# Mutating an antibody Fv against FliS

The target is the flagellar biosynthesis protein FliS from Hyphomicrobiales: MYPRVANAAYRQANAAVAPTVALVRVYDELIVAMTQAVRAMEEGKHETCFARIQRVTTILRGLDCALDFERGGDIAERLHKVYNSYILQLHISYTRPDRVARYRRLMDGLRSLREAWVQVALEMRGG

The starting antibody, numbered sequentially along each chain: VH: QVQLVETGGGLVQPGGSLRLSCEASEITFSNKIMTWVRQAPGKGLEWVSLIASPVLMSLSDSLKGRFTVSRDNSKNTMNLEMNSLRAGDTAVYYCARRDYRDDELNEVWGQGTTVTVSS VL: AIQLTQSPSSLSASVGDRVTITCQATHDIKKNFNWYQQKPGKAPKLLIYDASTLQTGVPSRFSGSGFGTTFTFTISSLQPEDIATYFCHQPDGFTRIFGPGTKVEIK

The two are predicted to dock like this:
Amino acid sequence: MYPRVANAAYRQANAAVAPTVALVRVYDELIVAMTQAVRAMEEGKHETCFARIQRVTTILRGLDCALDFERGGDIAERLHKVYNSYILQLHISYTRPDRVARYRRLMDGLRSLREAWVQVALEMRGG
Amino acid sequence: QVQLVETGGGLVQPGGSLRLSCEASEITFSNKIMTWVRQAPGKGLEWVSLIASPVLMSLSDSLKGRFTVSRDNSKNTMNLEMNSLRAGDTAVYYCARRDYRDDELNEVWGQGTTVTVSS
Amino acid sequence: AIQLTQSPSSLSASVGDRVTITCQATHDIKKNFNWYQQKPGKAPKLLIYDASTLQTGVPSRFSGSGFGTTFTFTISSLQPEDIATYFCHQPDGFTRIFGPGTKVEIK
């Protein structure tokens, strides 16, 4: 699924819709998928866990692909690094004995970033 | 209720460096929009930087390369590292926190800290 | 980059007068626009955001209007405590711009 994005960081910044609100909803979907992956991991439901992780990495790749580096500058560069780091860390962490704790830390990072985007979205509601 | 206090101002020679800190009275910085704004003597307000997260942050174009903004949530501080200081950087530096809630905007400012760049 | 101009640069008026300050943006910013008050020796205070929304606790004699490139700030009946410099301000996601300010004094 390809998210609608804010003008500052994403290629589809010219959309008439409020792109930052759409971005927050994509982050919500990421957090839900991560939560489902952790629950499946704890319950030993490996096929469900893998499917949820694949959904997370698919969304992250979509977000990364949608970045507008010309208009987004340093923020787009930082987001690119974060999204690729998350994809790598999801893969590496899955093979580790402490994978539940590692996934929870990744999820906390996504929540923090989501909350920051909420503040930006609320400020941009007029524009 | 939330109070912001800037520290770290002082007299410094041109080319020098200085680190400003903005401390909050309670944990309030995580995921909120924090800014640095400066005001030269007798002049208007000039935006310096913004940080909402370690990823979502920016500086005024004219200050990139000399200034860096960061946040330490464990110490509830926002910092402004200033390098290669010039006479034009002389100002009162304010920090501010912007907190958007459901139906209102909450904004708090510090009292400012003075930076003087003089030979 | 967006620039803000502000007029007048200063004004002097009597208590009870209607005061109007105008700010111009170089690009269309719709209603993403604020007004600040700064009293001597104090930090700025947000009065109006989103062009016309009055901040909580701000007296109703203050108002703002505008859309696009031209914005107006009005004090319907000037009071002695309104002596200050007033700044227009444009937040734009990750950037911020202030106007040069208008100094308001009592005759």

All structures and outcomes here are computed predictions, and none has been confirmed by experiment.

## Round 1: light Gly93→Ile

Problem: Light Gly93 only grazes target Glu123 and Met124. What does isoleucine do here?

Solution: The modelled interaction gets stronger, and this design becomes the parent. Ile93 packs against target Val5, Ile75 and Val120, probably covering nonpolar surface that glycine cannot reach. Light Phe94 exchanges target Trp117 and Val120 for Gly72.

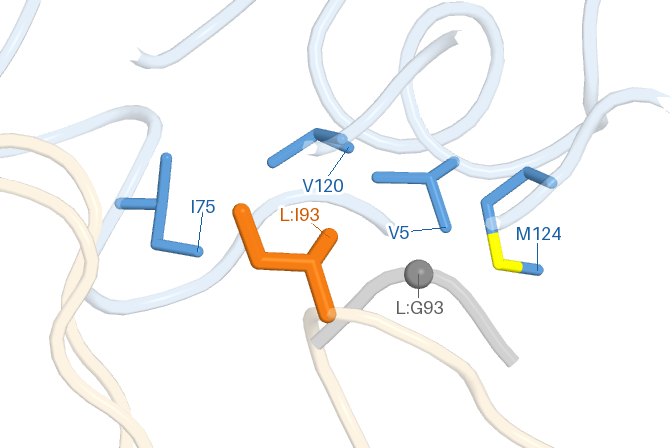
Light Gly93→Ile near target Val5, Ile75 and Val120, with the old side chain gray, the new orange and the target blue. In every panel, a dashed line is a polar contact in that particular model; some don't hold up in repeat predictions, and the text doesn't count them.

## Round 2: heavy Val55→Gln + light Asp92→Ile + light Arg96→Tyr

Problem: Heavy Val55 contacts target Arg78, Leu79 and Val82, light Asp92 brushes Met124, and light Arg96 forms a salt bridge with Glu123. How do their replacements fare?

Solution: The modelled interaction is far weaker. Gln55 keeps only Val82, and Tyr96 offers Glu123 a neutral hydrogen bond. These losses may outweigh Ile92's new packing against target Tyr2 and Val5.

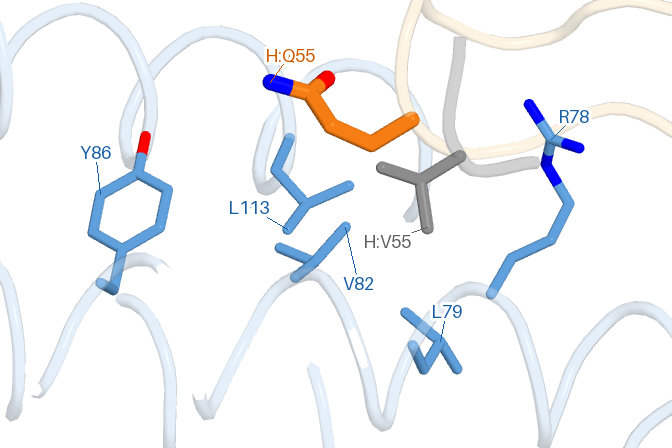
Heavy Val55→Gln beside target Arg78, Leu79 and Val82.

## Round 3: heavy Leu56→Val + Ser58→Asn + Tyr100→Val

Problem: Heavy Leu56 rests on target Leu113, Ala116 and Trp117, Ser58 skims Ile75, and Tyr100 contacts Gln119, Leu122 and Glu123. What follows from changing all three?

Solution: A much weaker modelled interaction follows, with no reliable placement of the antibody. Both valines shorten packing side chains, a plausible but unisolated cause.

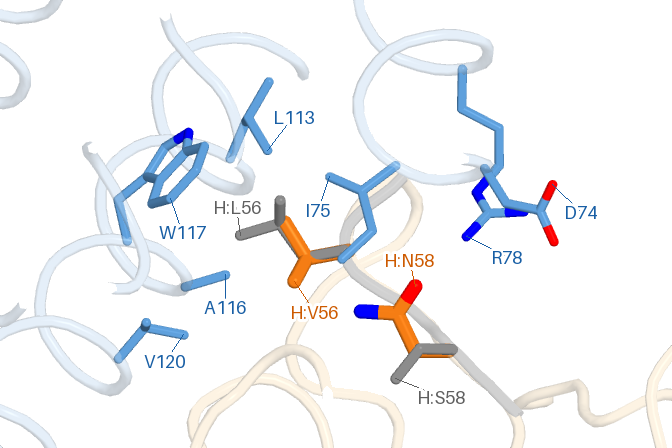
Heavy Leu56→Val + Ser58→Asn, overlaid near target Ile75, Leu113 and Trp117.

## Round 4: heavy Ile33→Arg + light Asp50→Trp + light Phe94→Val

Problem: Heavy Ile33 meets target Gln119, Val120 and Glu123, and light Asp50 pairs with Arg125. Light Phe94 covers target Val5, Ala8, Ala9, Gly72 and Ile75. What is the net effect?

Solution: The modelled interaction weakens sharply. Arg33 gains a salt bridge to Glu123, but Trp50 loses the one to Arg125, and Val94 retains only Ala8 and Gly72. Reduced nonpolar packing may contribute.

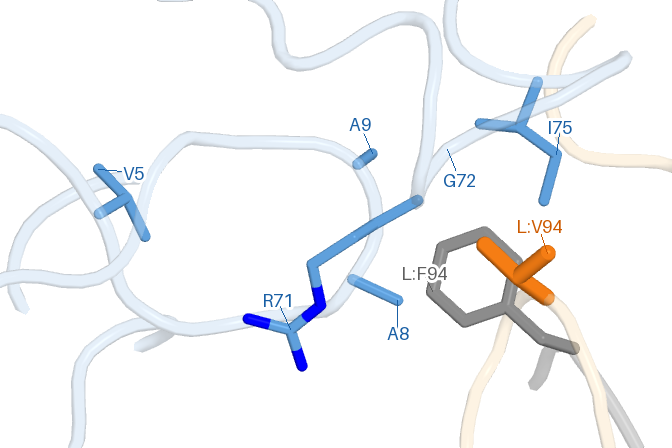
Light Phe94→Val among target Val5, Ala8, Gly72 and Ile75.

## Round 5: light Asn32→Asp

Problem: Light Asn32 faintly touches target Glu123, Met124, Gly126 and Gly127. How does a negative charge sit here?

Solution: The modelled interaction gets weaker. Asp32 pairs with target Arg4 and packs on Met124, but light Lys31 loses its backbone hydrogen bond to Gly126. Charge close to Glu123 may also cost more than the new salt bridge repays.

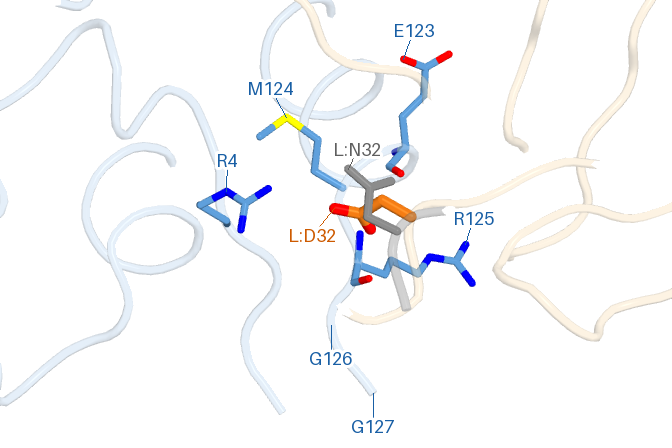
Light Asn32→Asp near target Arg4, Glu123 and Met124.

## Round 6: heavy Met57→Leu

Problem: Heavy Met57 packs against target Arg78 and hydrogen-bonds to it through the backbone. What happens with leucine?

Solution: The modelled interaction becomes far weaker. The antibody docks differently, and Leu57 has no lasting target contact. Perhaps a branched side chain cannot fit where flexible methionine does.

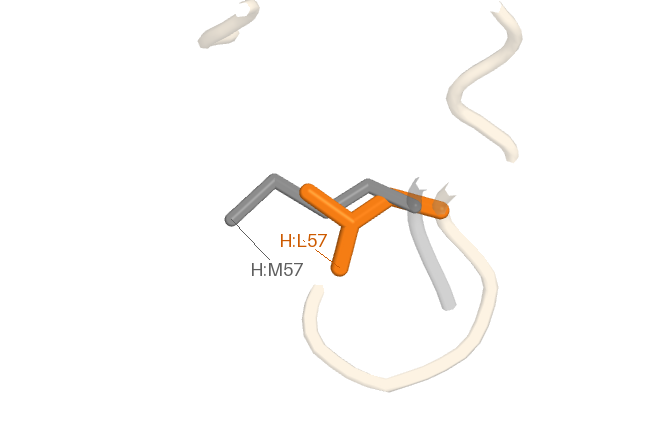
Heavy Met57→Leu in an overlay, with no target residue near enough to draw.

## Round 7: heavy Val55→Glu + heavy Tyr100→Leu + light Pro91→His

Problem: Heavy Val55 lies against target Arg78, Leu79 and Val82, heavy Tyr100 against Leu122 and Glu123, and light Pro91 against Glu123. How does this combination compare?

Solution: Its modelled interaction is much weaker, and no trustworthy pose emerges. Charge beside Leu79 and Val82 could be costly, as could losing the tyrosine ring.

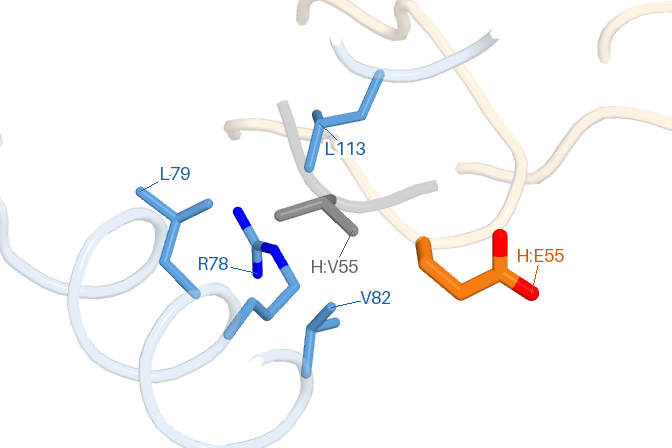
Heavy Val55→Glu, overlaid near target Arg78, Leu79 and Val82.

## Round 8: heavy Leu56→Asp + light Lys31→Ser + light Phe94→Leu

Problem: Heavy Leu56 contacts target Leu113, Ala116 and Trp117, light Lys31 holds Gly126, and light Phe94 spans a patch including Val5 and Ile75. What do these mutations bring?

Solution: They weaken the modelled interaction greatly and leave the pose uncertain. Aspartate facing a hydrophobic patch is a likely culprit, though it is not tested alone.

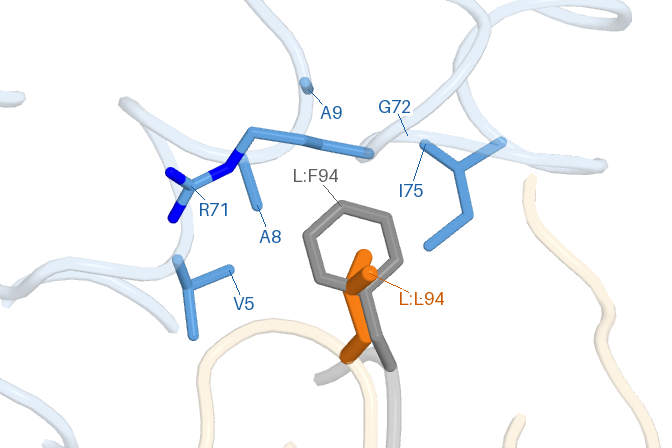
Light Phe94→Leu, overlaid near target Val5, Ala8 and Ile75.

## Round 9: light Asn32→Leu

Problem: Light Asn32 sits loosely beside target Met124 and its neighbours. How does a nonpolar side chain sit here?

Solution: The modelled interaction is essentially unchanged, so the parent stays. Leu32 packs against target Met124 and Gly127, and light Ile93 gains Met124, while light Phe94 loses Ala8. Gains and losses may cancel.

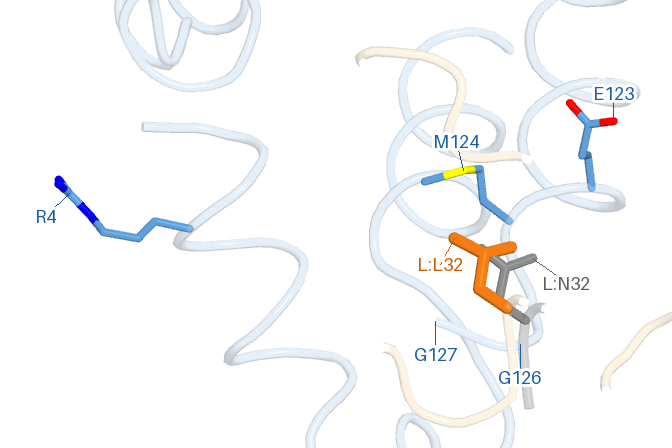
Light Asn32→Leu beside target Met124, Gly126 and Gly127.

## Round 10: heavy Ser53→Arg + Pro54→Phe + Ser58→Val

Problem: Heavy Ser53 just reaches target Leu113 and Ala116, Pro54 grazes Arg78, and Ser58 grazes Ile75. What do larger residues do?

Solution: The modelled interaction ends up far weaker. In a different pose, Phe54 meets target Thr57 and His91, Arg53 approaches the like-charged Arg61, and Val58 has no steady partner. The original site may lack room for the bulk.

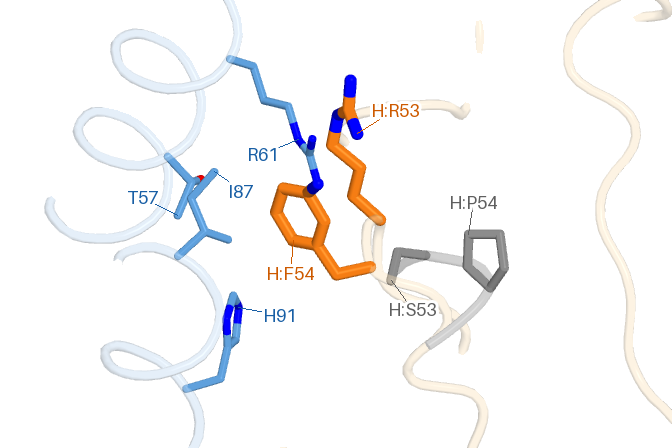
Heavy Ser53→Arg + Pro54→Phe, overlaid near target Thr57, Arg61 and His91.

## Round 11: light Asp92→Pro

Problem: Light Asp92 makes only glancing contact with target Met124. Does proline change anything?

Solution: Yes, the modelled interaction weakens. Pro92 makes no consistent target contact. So small a loss explains little, and proline may instead constrain the loop carrying light Ile93 and Phe94.

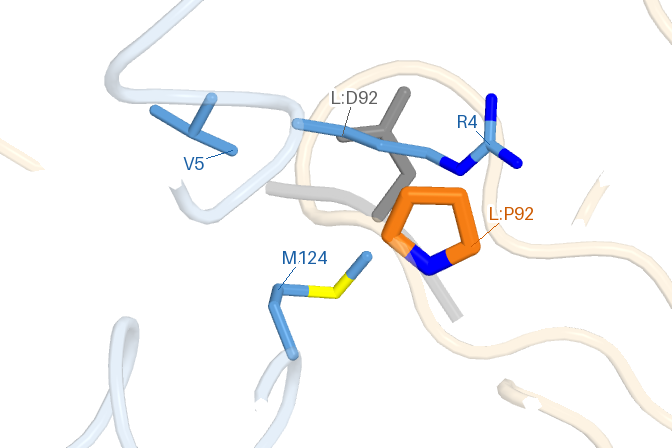
Light Asp92→Pro near target Arg4, Val5 and Met124.

## Round 12: light Asn32→Leu + Pro91→Leu + Asp92→Arg

Problem: Light Asn32 and Asp92 both brush target Met124, while Pro91 packs against Glu123. What happens when they change together?

Solution: A stronger modelled interaction makes this the new parent. Leu32 covers target Met124, Gly126 and Gly127, Leu91 keeps Glu123, and Arg92 still only brushes Met124. Heavy Tyr100 gains a hydrogen bond to Glu123, and light Ile93 and Phe94 shift toward Met124 and Trp117. Since Leu32 alone is neutral, the gain probably needs at least one companion mutation.

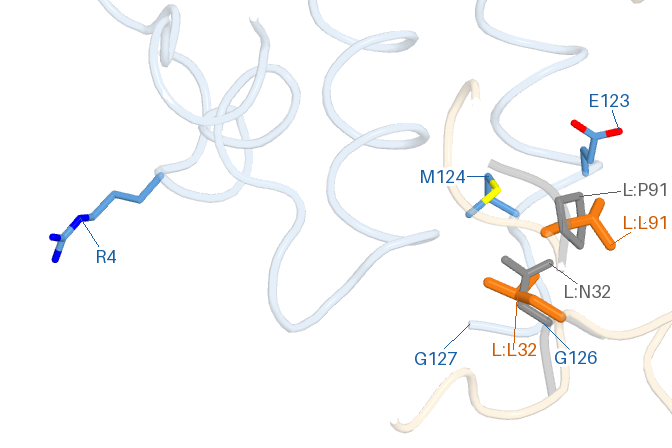
Light Asn32→Leu + Pro91→Leu beside target Glu123, Met124 and Gly127.

## Round 13: heavy Asp99→Glu + light Leu32→Phe + light Ile93→Leu

Problem: Heavy Asp99 skims target Gln119, light Leu32 covers Met124, Gly126 and Gly127, and light Ile93 contacts Val120 and Met124. How do chemically similar replacements fare?

Solution: The modelled interaction is much weaker. Glu99 and Leu93 keep their partners, but Phe32 retains only Met124. Hydrogen bonds from heavy Tyr100 to Glu123 and light Lys31 to Gly126 disappear, suggesting a fit sensitive to shape.

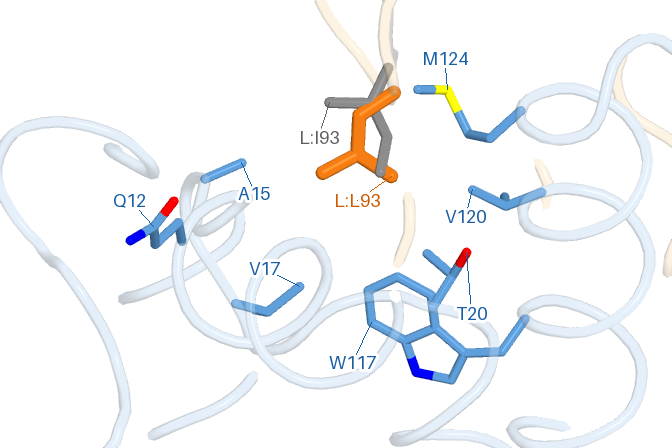
Light Ile93→Leu near target Trp117, Val120 and Met124.

## Round 14: heavy Asp99→Val + heavy Asp103→Asn + light Lys30→Gly

Problem: Heavy Asp99 and Asp103 graze target Gln119 and Arg125 respectively, and light Lys30 rests on Gly127. What does removing their charges do?

Solution: It leaves the modelled interaction weaker. Val99 and Gly30 lose steady contact, while Asn103 still grazes Arg125. Heavy Tyr100 trades its hydrogen bonds to Gln119 and Glu123 for one to Arg125, possibly a poor exchange.

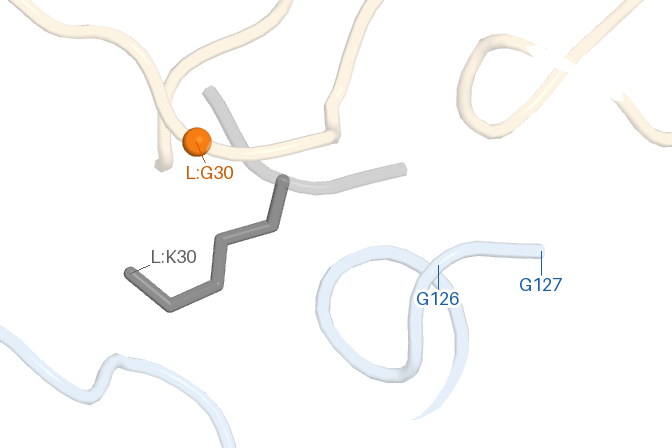
Light Lys30→Gly beside target Gly126 and Gly127.

## Round 15: heavy Ala52→Leu + Ser53→Asn + Leu105→Ile

Problem: Heavy Ala52 just reaches target Ala116, Ser53 skims Leu113 and Ala116, and Leu105 has no stable target contact. Which way does this set go?

Solution: The modelled interaction strengthens, giving a new parent. Leu52 packs against Ala116 and Val120, while Asn53 and Ile105 add no contacts. Heavy Asn31 and Asp99 gain hydrogen bonds to target Ser112 and Gln119, and heavy Val55 takes over Leu113 from heavy Leu56. Leu52 plausibly fills a nonpolar gap, but its share is not isolated.

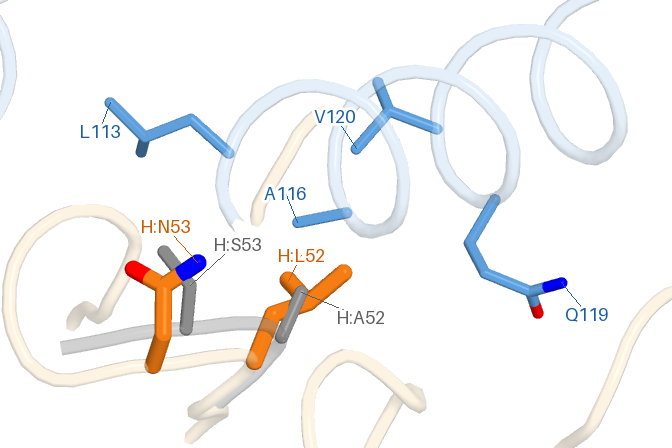
Heavy Ala52→Leu + Ser53→Asn near target Leu113, Ala116 and Val120.

## Round 16: heavy Pro54→Tyr + Val55→Gln + Tyr100→Asn

Problem: Heavy Pro54 brushes target Arg78, Val55 contacts Arg78, Leu79, Val82 and Leu113, and Tyr100 engages Gln119, Leu122 and Glu123. What do the new polar groups do?

Solution: The modelled interaction gets far weaker, and the pose shifts. Gln55 hydrogen-bonds to target Tyr86 and Gly109 but leaves Arg78, Leu79 and Val82, while Tyr54 makes only faint contacts. Asn100 loses the hydrogen bond to Glu123, and heavy Asn31 releases Ser112. The new bonds apparently cannot replace these anchors.

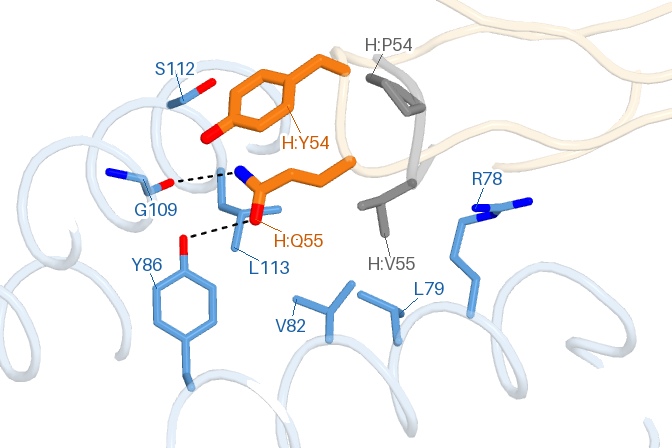
Heavy Pro54→Tyr + Val55→Gln near target Arg78, Val82 and Tyr86.

## What FliS wants from a binder

The best design combines the mutations of rounds 1, 12 and 15, and its modelled interaction is far stronger than the starting antibody's: VH: QVQLVETGGGLVQPGGSLRLSCEASEITFSNKIMTWVRQAPGKGLEWVSLILNPVLMSLSDSLKGRFTVSRDNSKNTMNLEMNSLRAGDTAVYYCARRDYRDDEINEVWGQGTTVTVSS VL: AIQLTQSPSSLSASVGDRVTITCQATHDIKKLFNWYQQKPGKAPKLLIYDASTLQTGVPSRFSGSGFGTTFTFTISSLQPEDIATYFCHQLRIFTRIFGPGTKVEIK

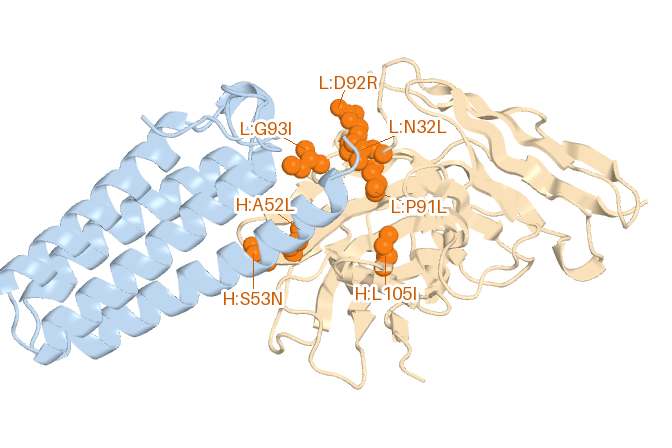
The final complex, with the target pale blue, the antibody pale orange and mutated side chains as orange spheres.

The predictions favor nonpolar side chains against the target's helices: heavy Leu52 on Ala116 and Val120, heavy Val55 on Leu79, Val82 and Leu113, heavy Leu56 and light Phe94 on Trp117, and light Ile93 on Val120 and Met124. Ile93 is the only gain shown by a single mutation. Light Leu32 and Leu91 add packing near the target's C-terminus.

Around this core, the favored design keeps polar anchors. Heavy Arg98, heavy Tyr100 and light Arg96 converge on target Glu123. The backbones of heavy Val55 and Met57 hold target Arg78, heavy Lys64 pairs with Asp74, and heavy Asn31 hydrogen-bonds to Ser112.

The predictions disfavor leucine at heavy 57, aspartate at light 32 and proline at light 92, each tested alone. With less certainty, because these mutations come in combinations, they argue against polar residues at heavy 55 and 56, bulky rings at heavy 54, and smaller replacements for heavy Tyr100 or light Phe94.